Designing a minibinder for an ANTAR domain protein

The target is an ANTAR domain-containing protein from Rhodococcus globerulus, and the sequence used here may be just one domain of it. The site is a helix and the loop leading into it, where hydrophobic side chains lie between acidic ones.

Target sequence: MTDRRSGLIASLADREVIEQAQGLIMKRTGFAADLALAFMKAEAAGHSLPVPDLARYIVSKQPYGVRV

Starting minibinder, 93 residues: SEREEYRRLLIRLRRALKRSPINSRSARFILTIAEAILSVLENSDDEEQIRRNVREAVKVLRAFARTADGSDPSFRPLRRELLEIIEELEEVA

Predicted starting complex, target first:
Amino acid sequence: MTDRRSGLIASLADREVIEQAQGLIMKRTGFAADLALAFMKAEAAGHSLPVPDLARYIVSKQPYGVRV
Amino acid sequence: SEREEYRRLLIRLRRALKRSPINSRSARFILTIAEAILSVLENSDDEEQIRRNVREAVKVLRAFARTADGSDPSFRPLRRELLEIIEELEEVA
Repeated sequence: MTDRRSGLIASLADREVIEQAQGLIMKRTGFAADLALAFMKAEAAGHSLPVPDLARYIVSKQPYGVRV
Repeated sequence: SEREEYRRLLIRLRRALKRSPINSRSARFILTIAEAILSVLENSDDEEQIRRNVREAVKVLRAFARTADGSDPSFRPLRRELLEIIEELEEVA
């Protein structure tokens, strides 16, 4: 029970940061939510990162994307 | 079918990007978009959702193809192939 509760809290935190990063990608690119999530997964795979870790990077580092 | 045409075109794009030395953020961004759409094709049976996603991606790909022109000579052959693929994707979608 305790391990299950701790796992749930960690899973909820991961979901929240992924949704925040997804929203930032949608705003920057104009992608719908499903394409923005697929984009994030592809980017994480390209950097060999778990998706939540990429999401934390995006949220903490200002808008993700190409600088002009 | 549309799905098969999208897959063929996106695999062609991915191959072209991986053959060239990727030396710009725009080329890496384009590769990531191609990988994202290929993932959507693998994980969705919704043809309207797929078509919408391809149309959204084509808009972004065209914008980057335009802005990536001219500052990196190694991008020139990739740009030509990219524009051909974008045009074909737009015709299918």

The binder faces the site with its second and third helices. All structures here are computed, and the effect of each substitution is inferred from the predicted interface rather than measured. Each variant is made from the working design, the best so far, and compared with it.

1. Problem: Binder Gln49, in helix 3, rests against target Asp34 and hydrogen bonds to it. What does Gln49 to Met do? Solution: The variant is predicted to bind much more weakly and has no reliable pose. Methionine lacks glutamine's amide, so the position may prefer a polar tip.

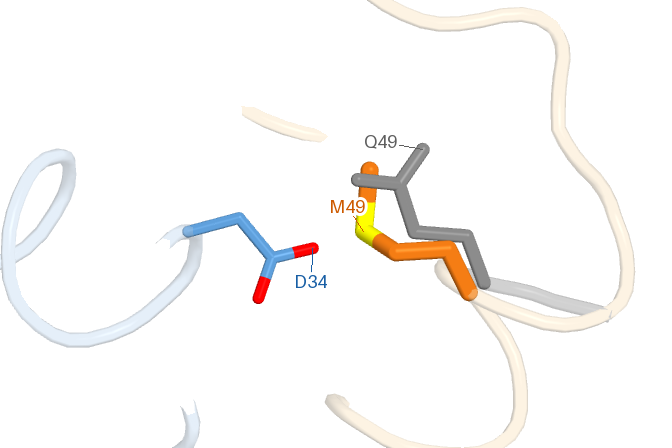
Binder Gln49 to Met, overlaid on the earlier pose near target Asp34, with the old side chain gray, the new one orange and the target's residues blue. Here and below, any dashes link polar atoms that lie close in one sampled model; some don't hold up in repeat predictions, and the text doesn't count them.

2. Problem: Binder Glu56, in helix 3, touches target Phe31 and Ala32 and hydrogen bonds to the latter's backbone. How does Glu56 to Ile fare? Solution: It ranks far worse, and the binder cannot be placed with confidence. A branched hydrocarbon is probably a poor partner for the loop's polar backbone.

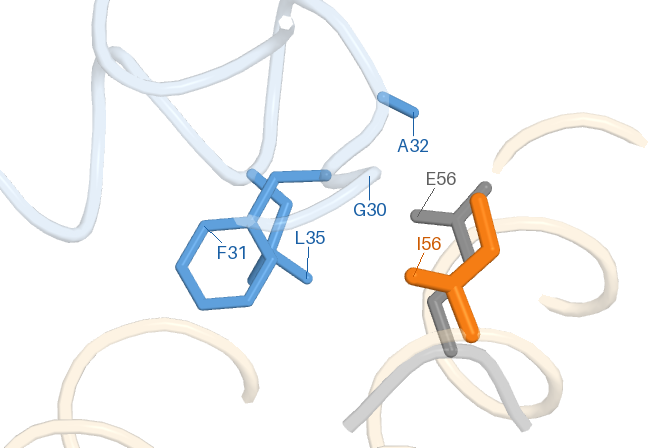
Binder Glu56 to Ile, with target Gly30, Phe31, Ala32 and Leu35.

3. Problem: Binder Asn53, in helix 3, hydrogen bonds to target Asp34 and lies against target Leu35. What follows from Asn53 to Gln? Solution: The substitution is predicted to be very damaging, leaving no convincing complex. The amide survives but sits one carbon farther out, suggesting that its placement matters.

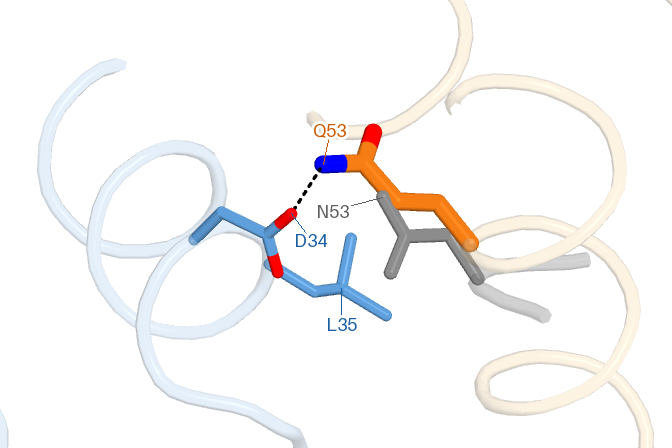
Binder Asn53 to Gln, with target Asp34 and Leu35.

4. Problem: Binder Glu35, in helix 2, only grazes target Ala42. What happens with Glu35 to Ile? Solution: This variant ranks better and becomes the working design. Ile35 settles against target Ala42, whose methyl group likely suits a hydrophobic neighbor better than a charged one. Elsewhere, binder Val40, Glu56 and Val60 gain contact with target Leu35, Gly30 and Thr29, respectively, while binder Gln49 loses its hydrogen bond and packing with target Asp34.

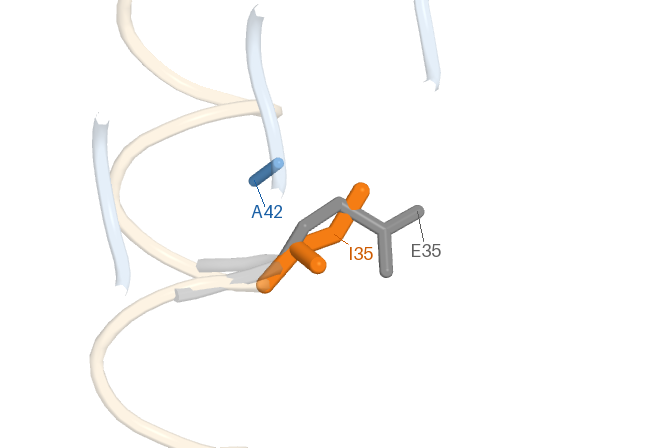
Binder Glu35 to Ile, with target Ala42.

5. Problem: Binder Thr32, in helix 2, nestles against target Phe39, Ala42 and Glu43, hydrogen bonding to the glutamate. How does Thr32 to Leu compare? Solution: It underperforms badly in silico, with no dependable pose. Leucine removes the hydroxyl and adds bulk, and either could disrupt a snug fit.

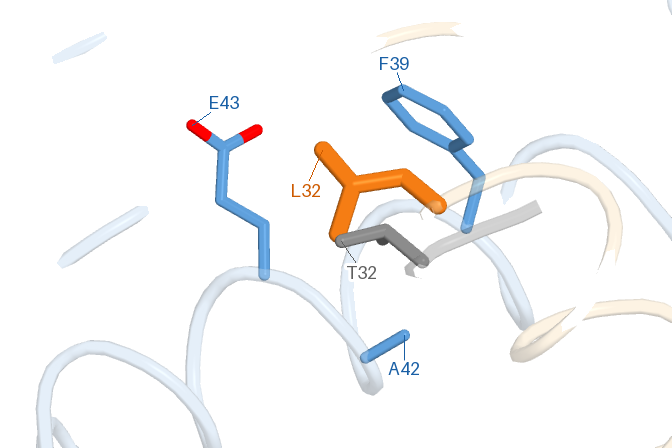
Binder Thr32 to Leu, with target Phe39, Ala42 and Glu43.

6. Problem: Binder Asn53 still hydrogen bonds to target Asp34 and touches target Leu35. What is the effect of Asn53 to Gly? Solution: Predicted binding is far weaker, and the binder's placement is uncertain. Glycine removes the side chain and may loosen the helix. Together with the glutamine result, this suggests a need for an amide at asparagine's reach.

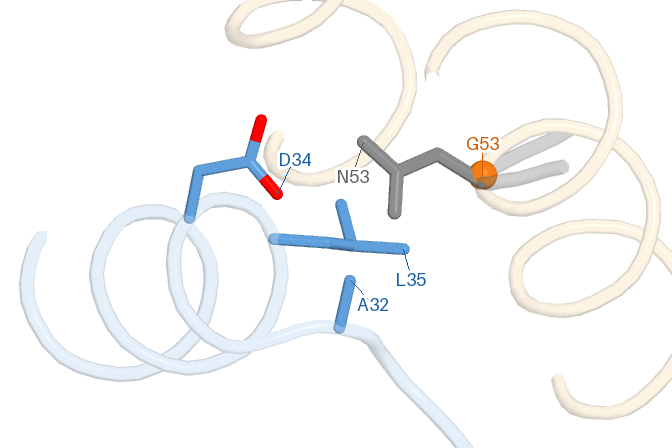
Binder Asn53 to Gly, overlaid on the earlier pose, with target Ala32, Asp34 and Leu35.

7. Problem: Binder Ala57, in helix 3, makes only glancing contact with target Phe31 and Leu35. What does Ala57 to Leu bring? Solution: The variant ranks much worse. Leu57 finds no consistent target contact, and binder Val40, Glu56 and Val60 lose the contacts gained in variant 4. The larger side chain may nudge the surfaces apart.

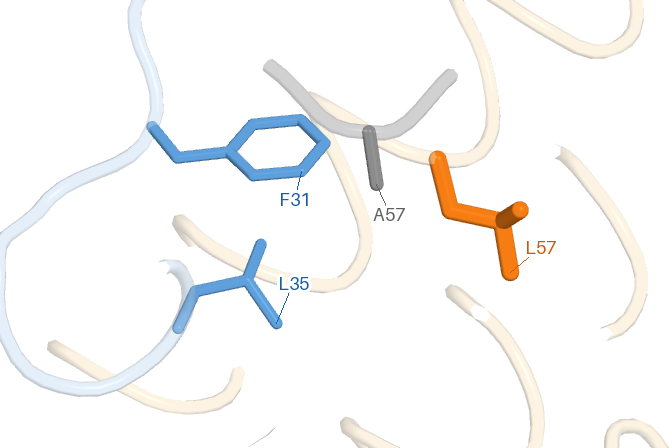
Binder Ala57 to Leu, with target Phe31 and Leu35.

8. Problem: With Ile35 in the binder, its Gln49 only brushes target Ala32 and Asp34. How does Gln49 to Met fare in this setting? Solution: It is again predicted to be highly damaging, with no trustworthy pose. The hydrogen bond to target Asp34 is already absent from the working design, so its loss cannot explain this result.

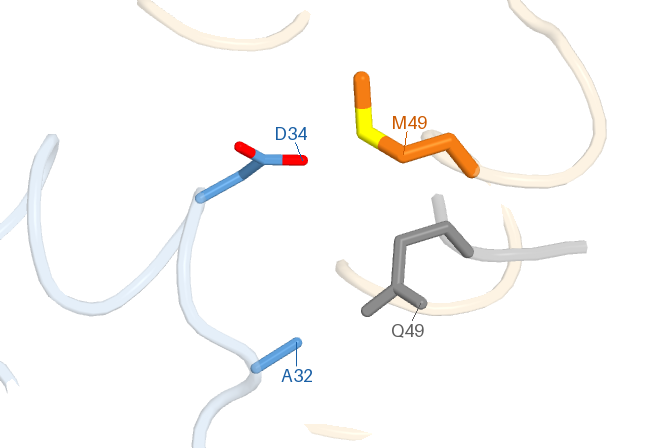
Binder Gln49 to Met, with target Ala32 and Asp34.

9. Problem: Binder Phe29, in helix 2, leans on target Phe39. What comes of Phe29 to Arg? Solution: The variant is predicted to bind more tightly, so Arg29 joins Ile35 in the working design. The aromatic contact gives way to a salt bridge with target Glu43, and this charge pairing is the likely benefit. Binder Val40 also gains contact with target Asp34, and binder Asn53 adds a hydrogen bond to the backbone of target Ala32.

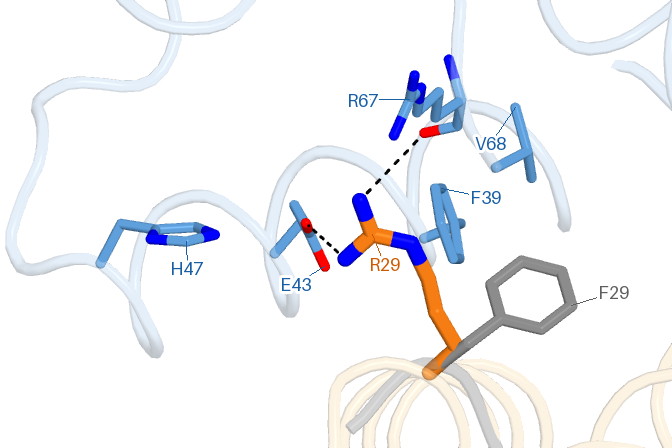
Binder Phe29 to Arg, with target Phe39, Glu43, His47, Arg67 and Val68.

10. Problem: Binder Thr32 still touches target Phe39, Ala42 and Glu43, and now shares its hydrogen bond partner, Glu43, with binder Arg29. What does Thr32 to Leu do here? Solution: Once more it ranks far worse and yields no reliable complex. The neighboring salt bridge apparently cannot make up for losing a small polar residue.

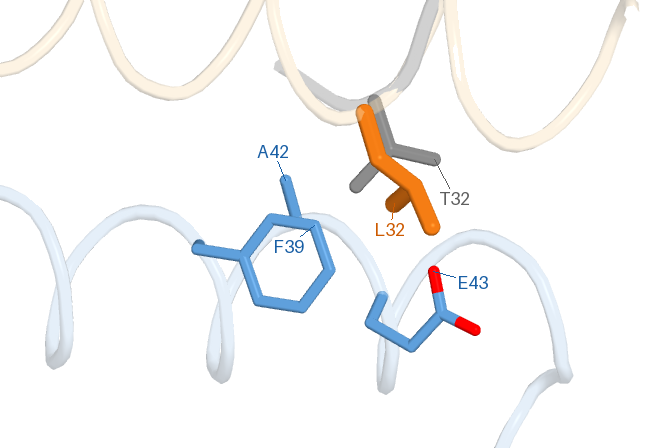
Binder Thr32 to Leu, overlaid on the earlier pose, with target Phe39, Ala42 and Glu43.

11. Problem: Binder Arg25, in helix 2, lies near the like-charged target Arg67 in the starting design but now has no persistent target contact. What about Arg25 to Lys? Solution: The substitution is predicted to be tolerated, ranking about the same, and is not kept. Lysine preserves the charge and also finds no regular partner, which may explain the tie.

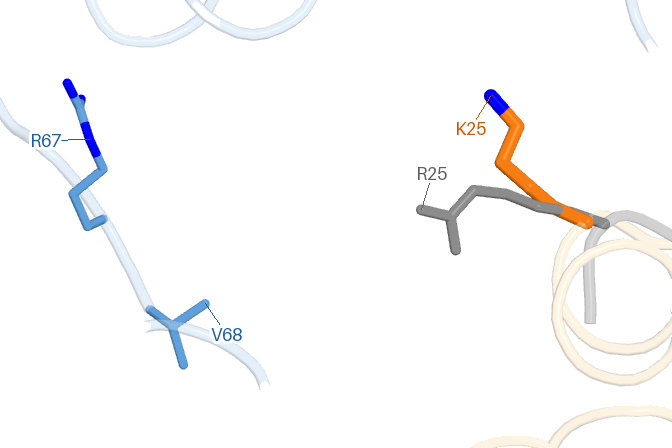
Binder Arg25 to Lys, with target Arg67 and Val68.

12. Problem: Binder Ser74, in helix 4, has no stable contact with the target. Does Ser74 to Lys change anything? Solution: The ranking is essentially unchanged, and serine stays. Lys74 is also away from the target, probably why it matters little. Binder Asn53 loses its hydrogen bond to the backbone of target Ala32, suggesting that this bond is dispensable.

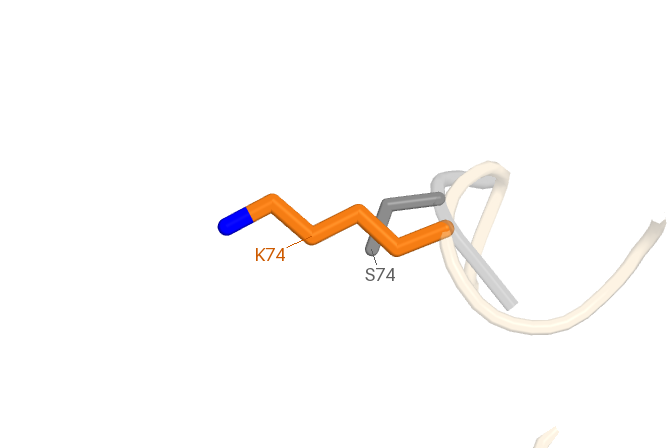
Binder Ser74 to Lys, with no target residue near enough to draw.

13. Problem: Binder Gln49 now sits against target Ala32. Where does Gln49 to Thr land? Solution: It underperforms in silico. Thr49 only skims target Ala32 and Asp34, so it may be too short. Alongside the methionine variants, this hints that both length and polarity count.

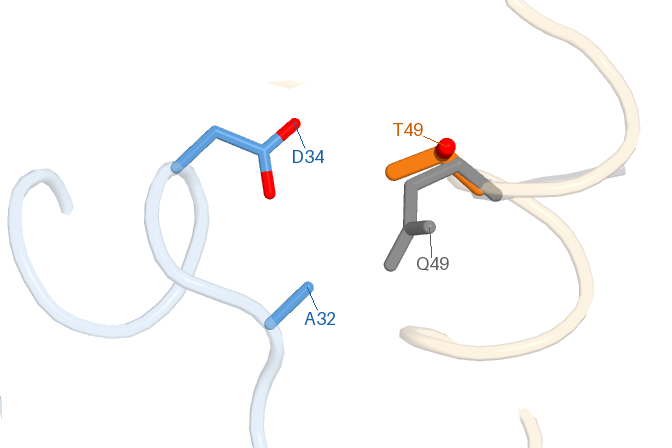
Binder Gln49 to Thr, with target Ala32 and Asp34.

14. Problem: Binder Glu56 now rests on target Gly30. What is the result of Glu56 to Met? Solution: The variant is predicted to bind far more weakly, without a well-defined pose. Branched isoleucine and flexible methionine both fare poorly, pointing to glutamate's charge or polarity as the likely requirement.

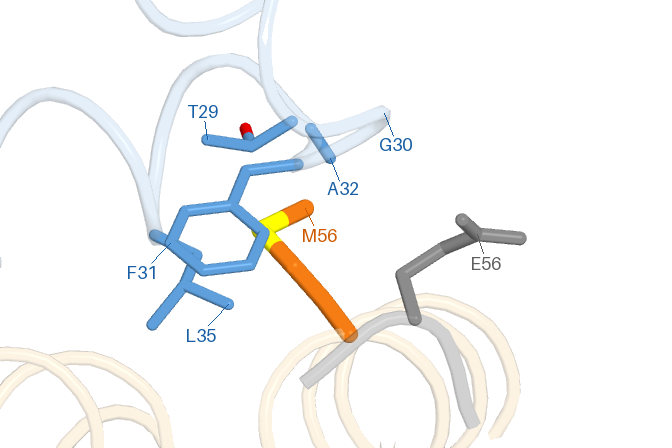
Binder Glu56 to Met, overlaid on the earlier pose, with target Thr29, Gly30, Phe31, Ala32 and Leu35.

15. Problem: Binder Ala16, in helix 1, makes no sustained contact with the target. Does Ala16 to Lys make a difference? Solution: It ranks far worse. Lys16 does not engage the target either, so the contacts offer no explanation. A long, charged side chain might disturb the binder's own fold.

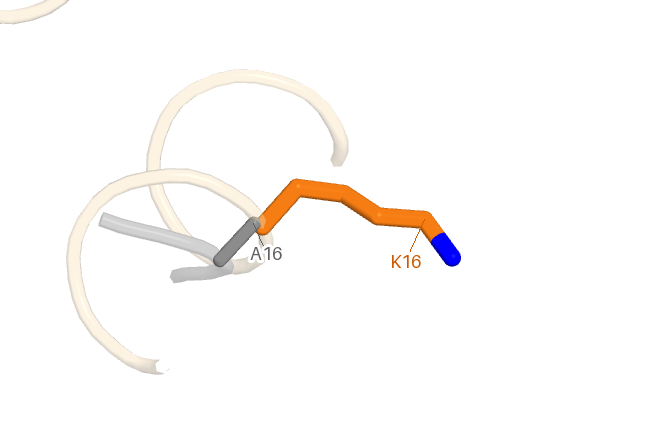
Binder Ala16 to Lys, with no target residue near enough to draw.

16. Problem: Binder Ile33, in helix 2, contacts the rings of target Phe31 and Phe39. How does Ile33 to Arg perform? Solution: It is predicted to be severely damaging, and no credible pose emerges. Arginine probably forces a charge into a hydrophobic patch that cannot compensate for it.

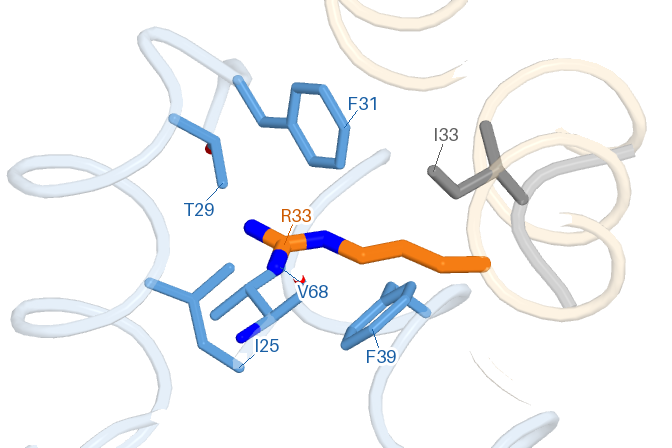
Binder Ile33 to Arg, overlaid on the earlier pose, with target Ile25, Thr29, Phe31, Phe39 and Val68.

The best design is variant 9, carrying Glu35 to Ile and Phe29 to Arg. It ranks far better than the start, and its interface is predicted with confidence.

Final sequence: SEREEYRRLLIRLRRALKRSPINSRSARRILTIAIAILSVLENSDDEEQIRRNVREAVKVLRAFARTADGSDPSFRPLRRELLEIIEELEEVA

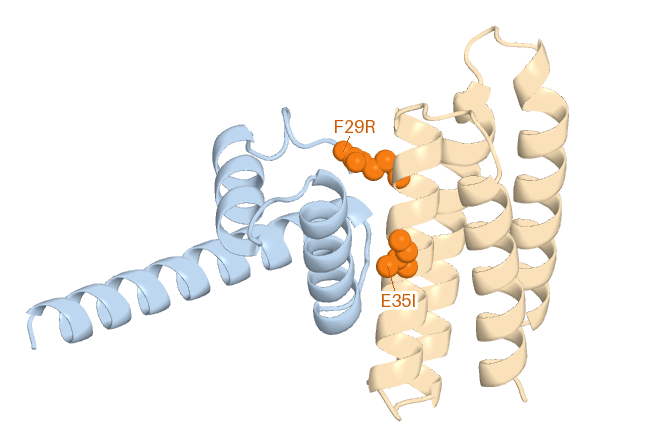
The final complex, with the target pale blue, the binder pale orange and the substituted binder side chains, Arg29 and Ile35, as orange spheres.

The predictions favor a hydrophobic center with well-placed polar groups around it. On binder helix 2, Ile33 covers target Phe31 and Phe39, Ile35 meets target Ala42, and the untested Ala36 and Val40 extend the packing. Target Glu43 is best served by a positive side chain at binder position 29 and a small, hydroxyl-bearing one at 32. Nearby, binder Arg28, also untested, hydrogen bonds to target His47.

On binder helix 3, the predictions favor a long polar Gln49, the short amide of Asn53 facing target Asp34, an acidic Glu56 beside the target's loop and a small Ala57, with the untested Val60 against target Thr29 and Phe31. They argue against hydrophobic replacements at binder positions 32, 49 and 56, a change of length at 53, extra bulk at 57, and a long, positively charged side chain at 16 or 33.